# Interface mutations in a minibinder against a response regulatory domain-containing protein

The target was a response regulatory domain-containing protein.

Target sequence: MAILIVEDNPTNAMILKHLARKVTDEEIVIEPDAGKALTMCHNRLFAMLIVDHILPGMSGLQFVKAIRMTSRYDEVPVVMVTADHEPGLREAARQGGVTDFLTKPVEAVAFRSLISSCLGQRPDPAALAI

Starting minibinder sequence: SSFLSPAERAWIKEEKKTVDEIAEHLKKRGKTERAKKVREAFEKYEEGKKRGDPEAQDEFYDVLDENVGDEEFDEILREFNQ

Folding the sequences together gives this model.
């Protein structure tokens, strides 16, 4: 399965993909457009989503709420990454189905640790085949 | 033909700016050979994207990992998110 990064800033997308590659061999897909990302989620199952809250058009939180309406995404880990420090955003994100919340700037070790933990909590495909 | 869409060209142009900033960060710290390797790897990535090579990007990220450590990435990230 693959990891989806929804991020409209190429610099941030490059760095997030780089850091995630250090802890997984899974395919990593970058999609800058939240609407297209939503379509991709409906067409395939991702192992994990990494979503910026500040996106043109549809916010990251709106995106997450939309994908959580699909039961196959009920337990998919969702990490929200944002520079936004608006009061109440962390709680709104949690209520909307965000699994973990990080503020920018993202530190390399902390980010890799979180991604590794999220991937380690999902069922092992090899164990399920038994 | 290897024509990229306007959106793809704009995306790669911004990626090049990021690579140039990473390289300048390394040069300012006396790591000129690492800066050169990162820029050269990005040039190969650009050529691969034009050809539709799905693995070109992975080679670039391998070079990035070898030449830019975690602390340097953290510093660069802070500069970009100011």
């Amino acid at each position: 399965m693959a990891i989806l990064i929804v991020e409209d800033n190429p610099t941030n997308a490059m760095i997030l993909k780089h850091l995630a590659r250090k802890v997984t061999d899974e395919e990593i897909v970058i999609e800058p457009d939240a609407g297209k990302a939503l379509t991709m989620c409906h067409n395939r199952l991702f192992a994990m989503l990494i979503v910026d809250h500040i996106l043109p058009g549809m916010s990251g939180l709106q995106f997450v709420k939309a994908i959580r309406m699909t039961s196959r995404y009920d337990e998919v880990p969702v990490v929200m990454v944002t520079a936004d420090h608006e009061p109440g955003l962390r709680e709104a994100a949690r209520q909307g189905g965000v699994t973990d919340f990080l503020t920018k700037p993202v530190e390399a070790v902390a980010f890799r640790s979180l991604i590794s933990s999220c991937l380690g909590q999902r069922p092992d495909p090899a164990a399920l085949a038994i | 033909s290897s024509f990229l869409s306007p959106a793809e060209r704009a995306w790669i142009k911004e990626e090049k700016k990021t690579v140039d900033e990473i390289a300048e960060h390394l040069k300012k710290r006396g790591k000129t050979e690492r800066a050169k390797k990162v820029r050269e790897a990005f040039e190969k990535y650009e050529e691969g994207k034009k050809r539709g090579d799905p693995e070109a990007q992975d080679e670039f990220y391998d070079v990035l990992d070898e030449n830019v450590g975690d602390e340097e990435f953290d510093e660069i990230l802070r500069e970009f998110n100011q």

All structures and binding outcomes described here were predicted by a model, and experiments might show otherwise.

## Round 1: D58N

Asp58, in helix 3 of the binder, formed a salt bridge and a backbone hydrogen bond with target Arg21. Mutating it to asparagine left predicted binding essentially unchanged. The neutral amide only grazed Arg21, which suggested that the charge pair was dispensable, perhaps because binder Asp62 also engaged this arginine. The starting design remained the current lead.

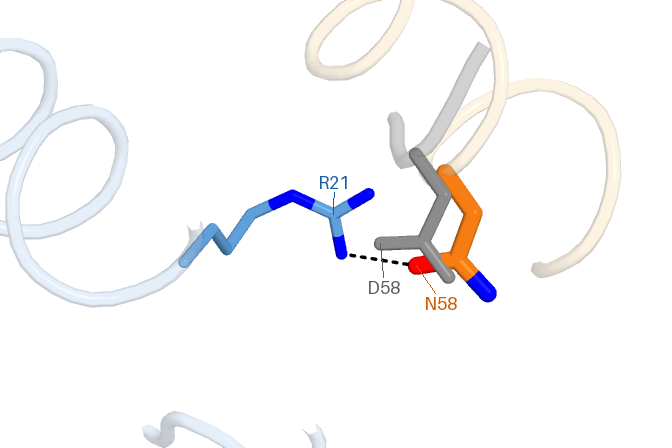
D58N beside target Arg21, with the old side chain in gray, the new one in orange and the target residue in blue. Dashes in these pictures mark polar contacts in a single prediction; the discussion ignores those that don't recur across predictions.

## Round 2: E15L

Glu15, in binder helix 1, rested against target Met14. With leucine in its place, the design was a poorer predicted binder and was set aside. Leu15 reached target Pro10 as well as Met14, and binder Leu64 also met Met14. However, binder Val19 lost Met14 and binder Phe80 lost target Ile15. Leucine may have disturbed the surrounding packing, although the contacts offered no clear cause.

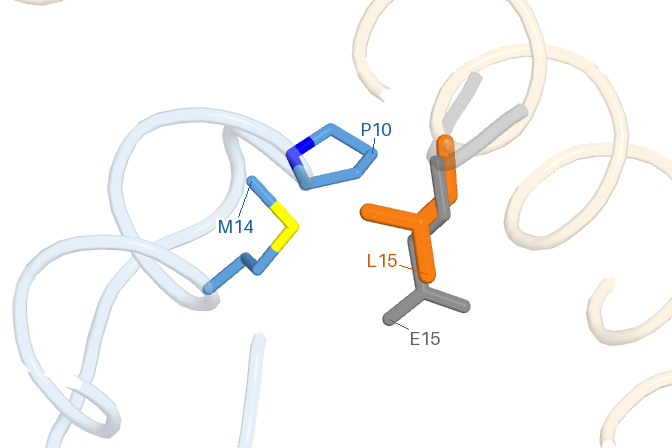
E15L with target Pro10 and Met14.

## Round 3: T18Y

Thr18, further along binder helix 1, hydrogen-bonded to target Thr11 and lay against both Thr11 and Met14. The tyrosine variant ranked level with the current lead and was not adopted. Tyr18 gave up the hydrogen bond but extended its packing to target Ile15, while binder Val68 came against target His18. The broader nonpolar contact may have offset the lost polar one.

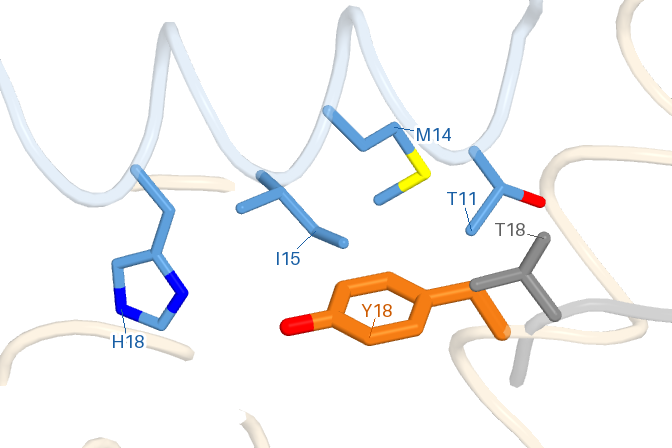
T18Y with target Thr11, Met14, Ile15 and His18.

## Round 4: Q57D

Gln57, in binder helix 3, made a hydrogen bond to Lys17 on a target helix. On mutation to aspartate, the modelled interaction became stronger, and the variant became the current lead. Asp57 formed a salt bridge with the same lysine, with no contact changes elsewhere. A carboxylate probably complemented the positively charged amine better than a neutral amide had.

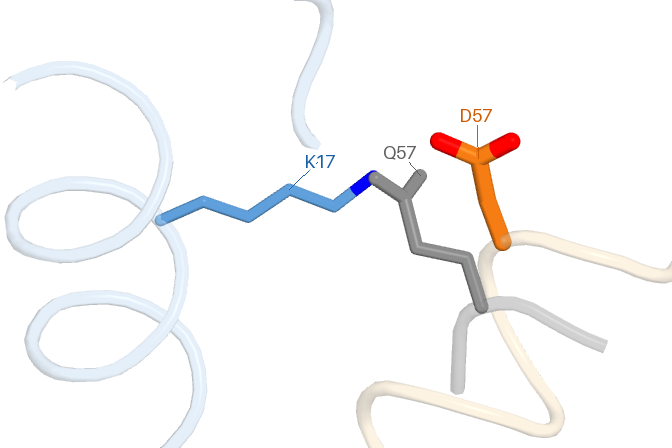
Q57D with target Lys17.

## Round 5: L64H

Leu64, also in binder helix 3, sat against target His18. Histidine at this position made the design far less likely to bind, by the model, and the mutation was discarded. The variant could not be placed reliably on the target, so its contacts could not be interpreted. One plausible explanation was that a polar, rigid ring was poorly tolerated where an aliphatic side chain had covered the target surface.

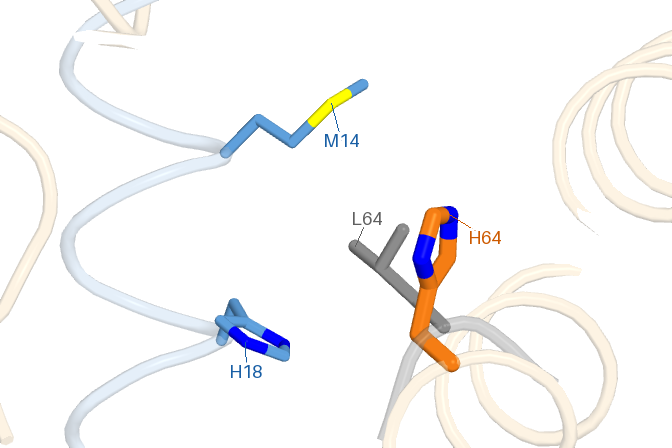
L64H, with the variant superimposed on the earlier design's pose, beside target Met14 and His18.

## Round 6: E15I

Binder Glu15, the helix 1 neighbour of target Met14, was next mutated to isoleucine. The ranking hardly moved, and the current lead was retained. Like leucine, isoleucine touched target Pro10 and Met14, and binder Val19 lost Met14. Binder Leu64 shifted from target His18 to Met14, binder Ile76 reached target Ile15, and the salt bridge from binder Asp57 to target Lys17 disappeared. These changes may have cancelled out, but they did not clearly explain why isoleucine fared better than leucine.

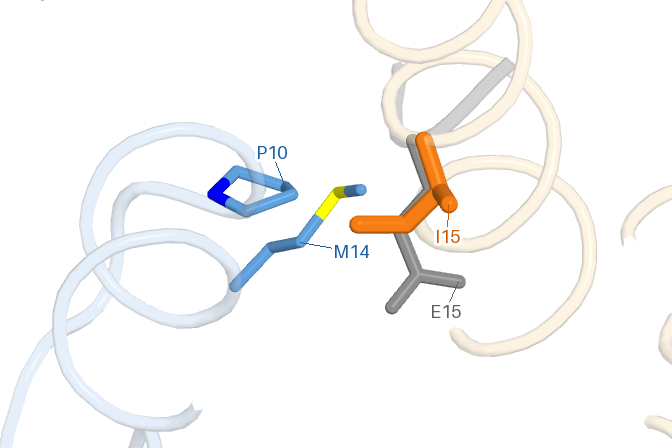
E15I with target Pro10 and Met14.

## Round 7: V68Y

Val68, in a binder loop, made a backbone hydrogen bond to target Lys22. Substituting tyrosine weakened the modelled interaction, so valine was kept. Tyr68 made only glancing contact with target His18 and Lys22, and the hydrogen bond was gone. The large ring may have moved the loop out of position, showing how a side-chain change could cost a bond made by the backbone.

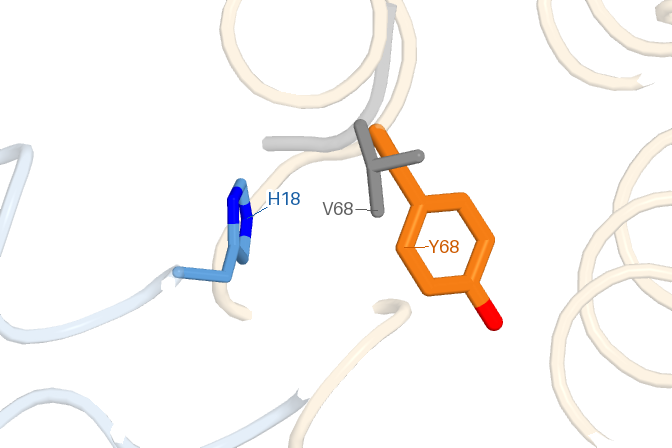
V68Y with target His18.

## Round 8: W11L

Trp11, in binder helix 1, spread across a target patch formed by Asp8, Asn9, Pro10, Ala13, Ile30 and Pro32. The leucine variant ranked far lower than the current lead and was dropped. Leu11 had no persistent contact with the target, and binder Phe80 lost target Ile15. Hydrophobicity alone appeared insufficient here, as the patch probably needed the reach and flat area of the indole ring.

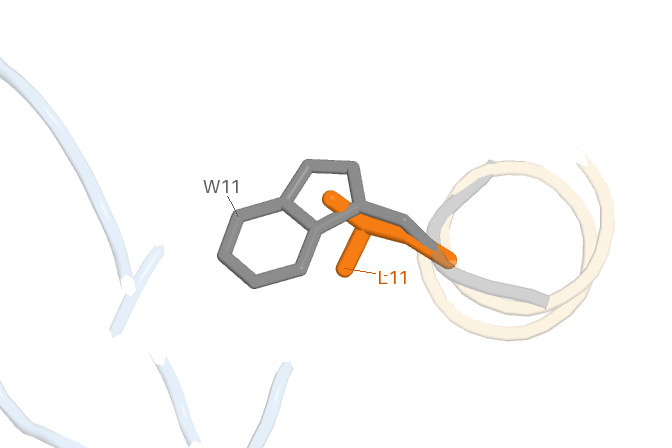
W11L, with the old binder superimposed on the new pose and no target residue near enough to be drawn.

## Round 9: D74Y

Asp74, in binder helix 4, touched target Glu107 and Ala108 and hydrogen-bonded to the Ala108 backbone. With tyrosine there, the design was about as likely to bind, by the model, and the current lead stood. Tyr74 merely brushed Glu107. Binder Val68 and Asp70 lost their bonds to target Lys22, and binder Leu64 exchanged target His18 for Met14. Removing a negative charge near Glu107 may have compensated for the losses, or those bonds may have contributed little.

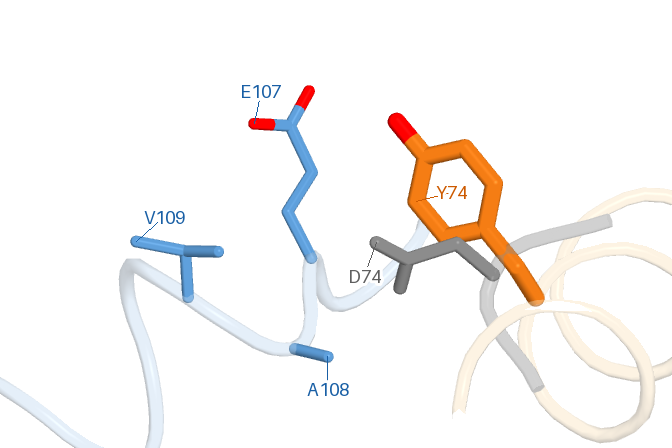
D74Y with target Glu107, Ala108 and Val109.

## Round 10: F73I

Phe73, in binder helix 4, lay against target Ile15, His18 and Leu19. Isoleucine gave a better predicted binder, and F73I joined Q57D in the current lead. Ile73 kept the same partners, but its surroundings changed. Binder Leu64 gained target Met14, binder Leu77 gained target Val106, and binder Val68 formed a backbone hydrogen bond to target His18. Binder Asp70 and Phe80 lost target Lys22 and Ile15, respectively. The smaller side chain may have let the binder settle more closely while keeping the patch covered.

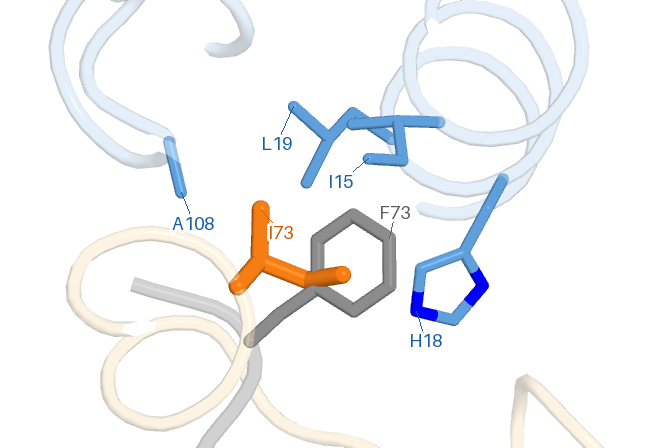
F73I with target Ile15, His18, Leu19 and Ala108.

## Round 11: D70L

Asp70, in binder helix 4, touched target Ala108 and formed a salt bridge with target Arg112. Mutation to leucine made no appreciable difference to predicted binding and was not carried forward. Leu70 lay against target Lys22, Ala108 and Arg112 without the charge pair. Binder Asp65 gained packing with target Arg21 but lost a hydrogen bond to His18, while binder Leu64 and Leu77 lost target Met14 and Val106, respectively. The new packing seemed roughly to balance these losses.

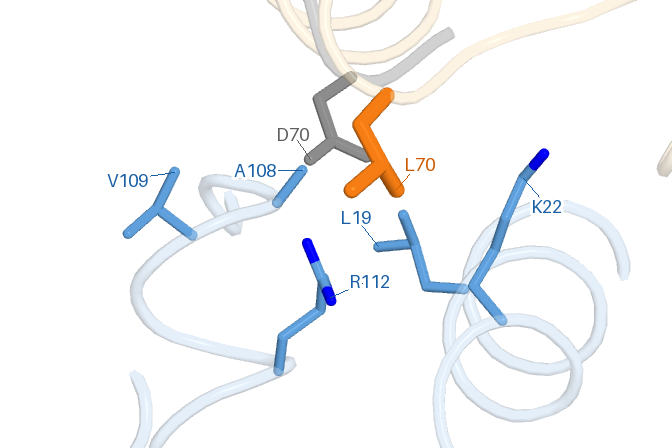
D70L with target Leu19, Lys22, Ala108, Val109 and Arg112.

## Round 12: I76V

Ile76, in binder helix 4, had no consistent contact with the target. When it was shortened to valine, the design ranked higher and became the current lead. Val76 met target Ile15, and binder Asn81 gained a hydrogen bond to target Asn12. Binder Leu64 lost target Met14, and binder Asp65 lost its hydrogen bond to target His18. That a smaller residue made more contact suggested that trimming it let this end of the helix approach the target.

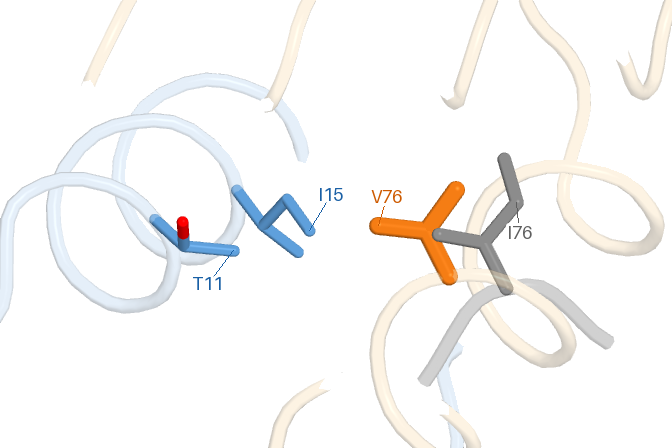
I76V with target Thr11 and Ile15.

## Round 13: V76T

Binder Val76, now against target Ile15, was replaced by threonine, which has a similar shape but carries a hydroxyl group. The modelled interaction was about as strong as before, and valine stayed. Thr76 preserved the Ile15 contact, although binder Trp11 lost target Ile30 and binder Asn81 lost its bond to target Asn12. Compact shape therefore seemed to matter more than strict hydrophobicity or the Asn81 hydrogen bond.

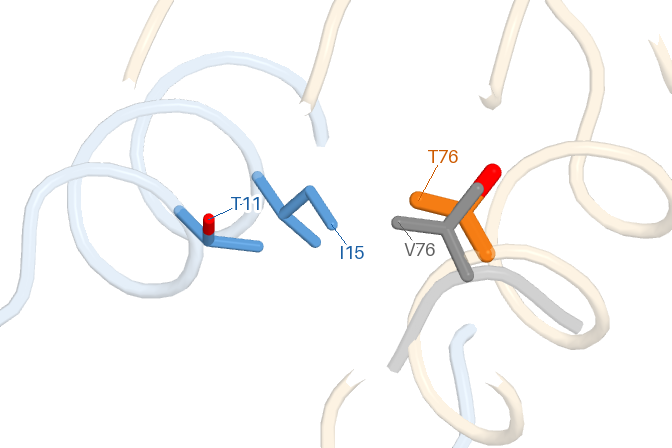
V76T with target Thr11 and Ile15.

## Round 14: D70W

Binder Asp70, still touching target Ala108 and paired with Arg112, was mutated to tryptophan. The result was a poorer predicted binder and was not kept. Trp70 spanned target Leu19, Lys22, Val23, Ala108 and Arg112, and binder Val68 and Asp74 added packing with target His18 and Ala108, respectively. The salt bridge was lost, as were the links from binder Val76 to target Ile15 and binder Asn81 to target Asn12. The wider footprint apparently did not repay the cost of accommodating a bulky, uncharged ring.

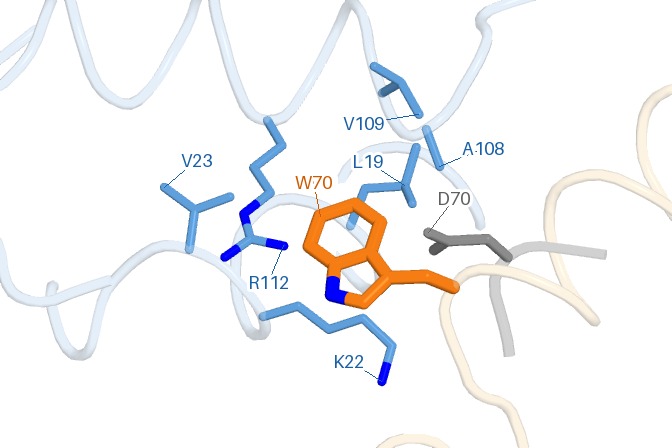
D70W with target Leu19, Lys22, Val23, Ala108, Val109 and Arg112.

## Round 15: D70Y

Tyrosine was also tested in place of binder Asp70, the partner of target Ala108 and Arg112. This variant ranked lower, leaving the current lead in place. Tyr70 contacted target Leu19, Lys22, Ala108 and Arg112, and binder Val68 came against target His18. No contacts were lost elsewhere. Since leucine had removed the salt bridge without penalty, albeit before I76V, aromatic bulk was the likelier liability shared by tyrosine and tryptophan.

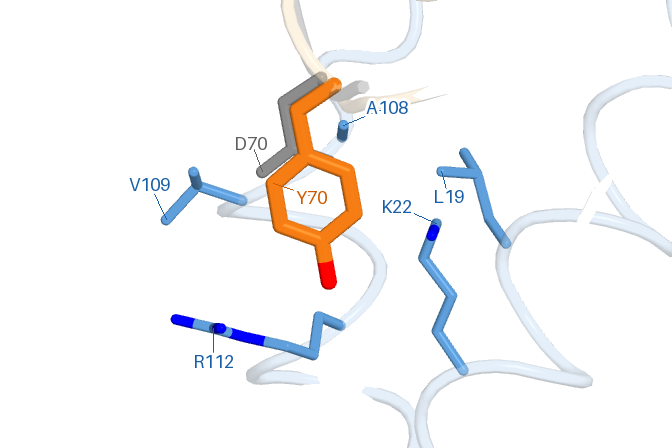
D70Y with target Leu19, Lys22, Ala108, Val109 and Arg112.

## Round 16: H25Q

His25, in binder helix 1, made no sustained contact with the target. The glutamine variant was an equivalent predicted binder and was not adopted. Gln25 likewise found no stable partner, and the other contacts were unaltered, as would be expected for a position outside the binding surface.

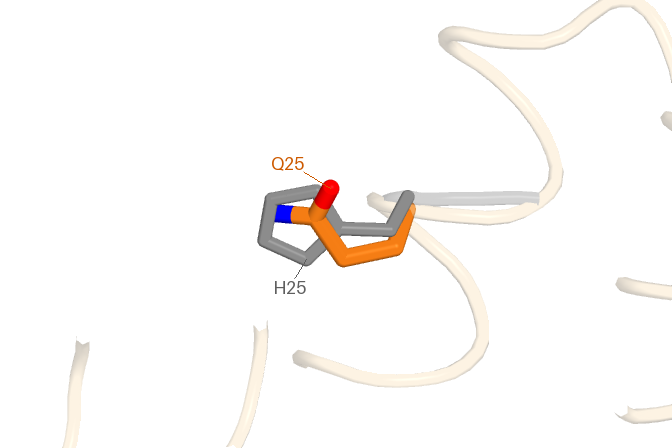
H25Q, with no target residue near enough to be drawn.

## Round 17: D74H

In the current lead, Asp74 of binder helix 4 hydrogen-bonded to the backbone of target Ala108. Histidine left the ranking about the same, so aspartate was retained. His74 kept the hydrogen bond and added packing against target Glu107 and Ala108, while binder Leu64 regained target Met14. Together with D74Y, this suggested a tolerant position where neither adding nor removing contacts counted for much.

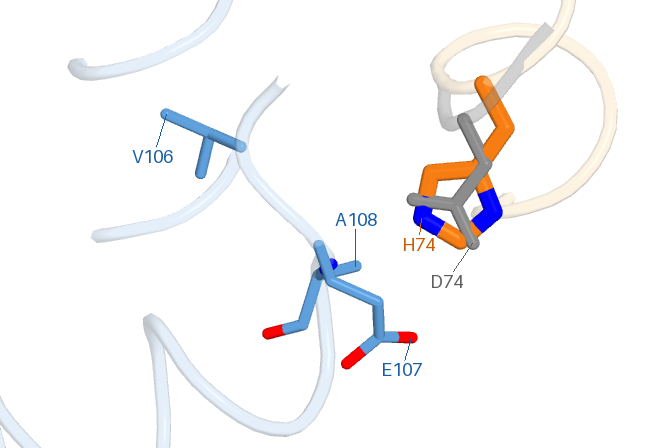
D74H with target Val106, Glu107 and Ala108.

## The resulting design

The best design combined Q57D, F73I and I76V. It ranked far higher than the starting design, and its interface was predicted with confidence.

Final sequence: SSFLSPAERAWIKEEKKTVDEIAEHLKKRGKTERAKKVREAFEKYEEGKKRGDPEADDEFYDVLDENVGDEEIDEVLREFNQ

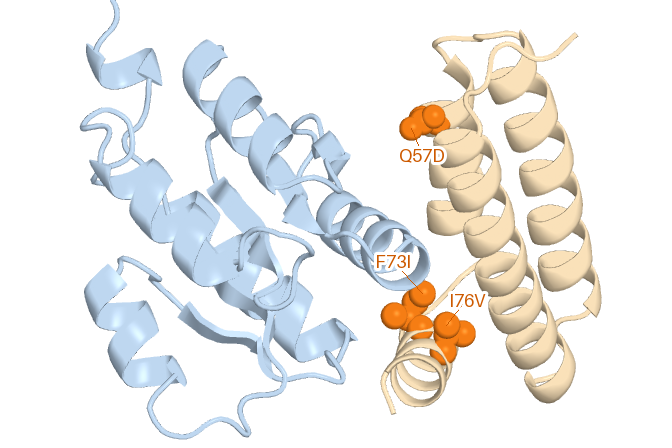
The final complex, with the target in pale blue, the binder in pale orange and the side chains that differ from the start as orange spheres.

## What the target wanted from a binder

The predictions favoured a binder that covered the target helix bearing Met14, Ile15, His18 and Leu19 with well-fitted nonpolar side chains. The most sensitive binder positions tested were 11, which suited a broad tryptophan ring over the patch around target Pro10 and Ile30, and 64, which strongly preferred leucine to histidine beside target His18. Facing target Ile15, the model preferred compact, branched residues in binder helix 4: isoleucine at 73, and valine or threonine at 76. Binder Phe60, Tyr61 and Leu77 also lined this surface, but their importance was not tested.

Among polar contacts, the predictions favoured aspartate at binder position 57, opposite target Lys17, and retaining binder Val68 with its backbone hydrogen bonds. Binder positions 18, 25, 58 and 74 tolerated the mutations tried without benefiting from them. The predictions argued against leucine at binder positions 11 and 15, histidine at 64, tyrosine at 68 and large aromatic residues at 70, even where these touched more of the target.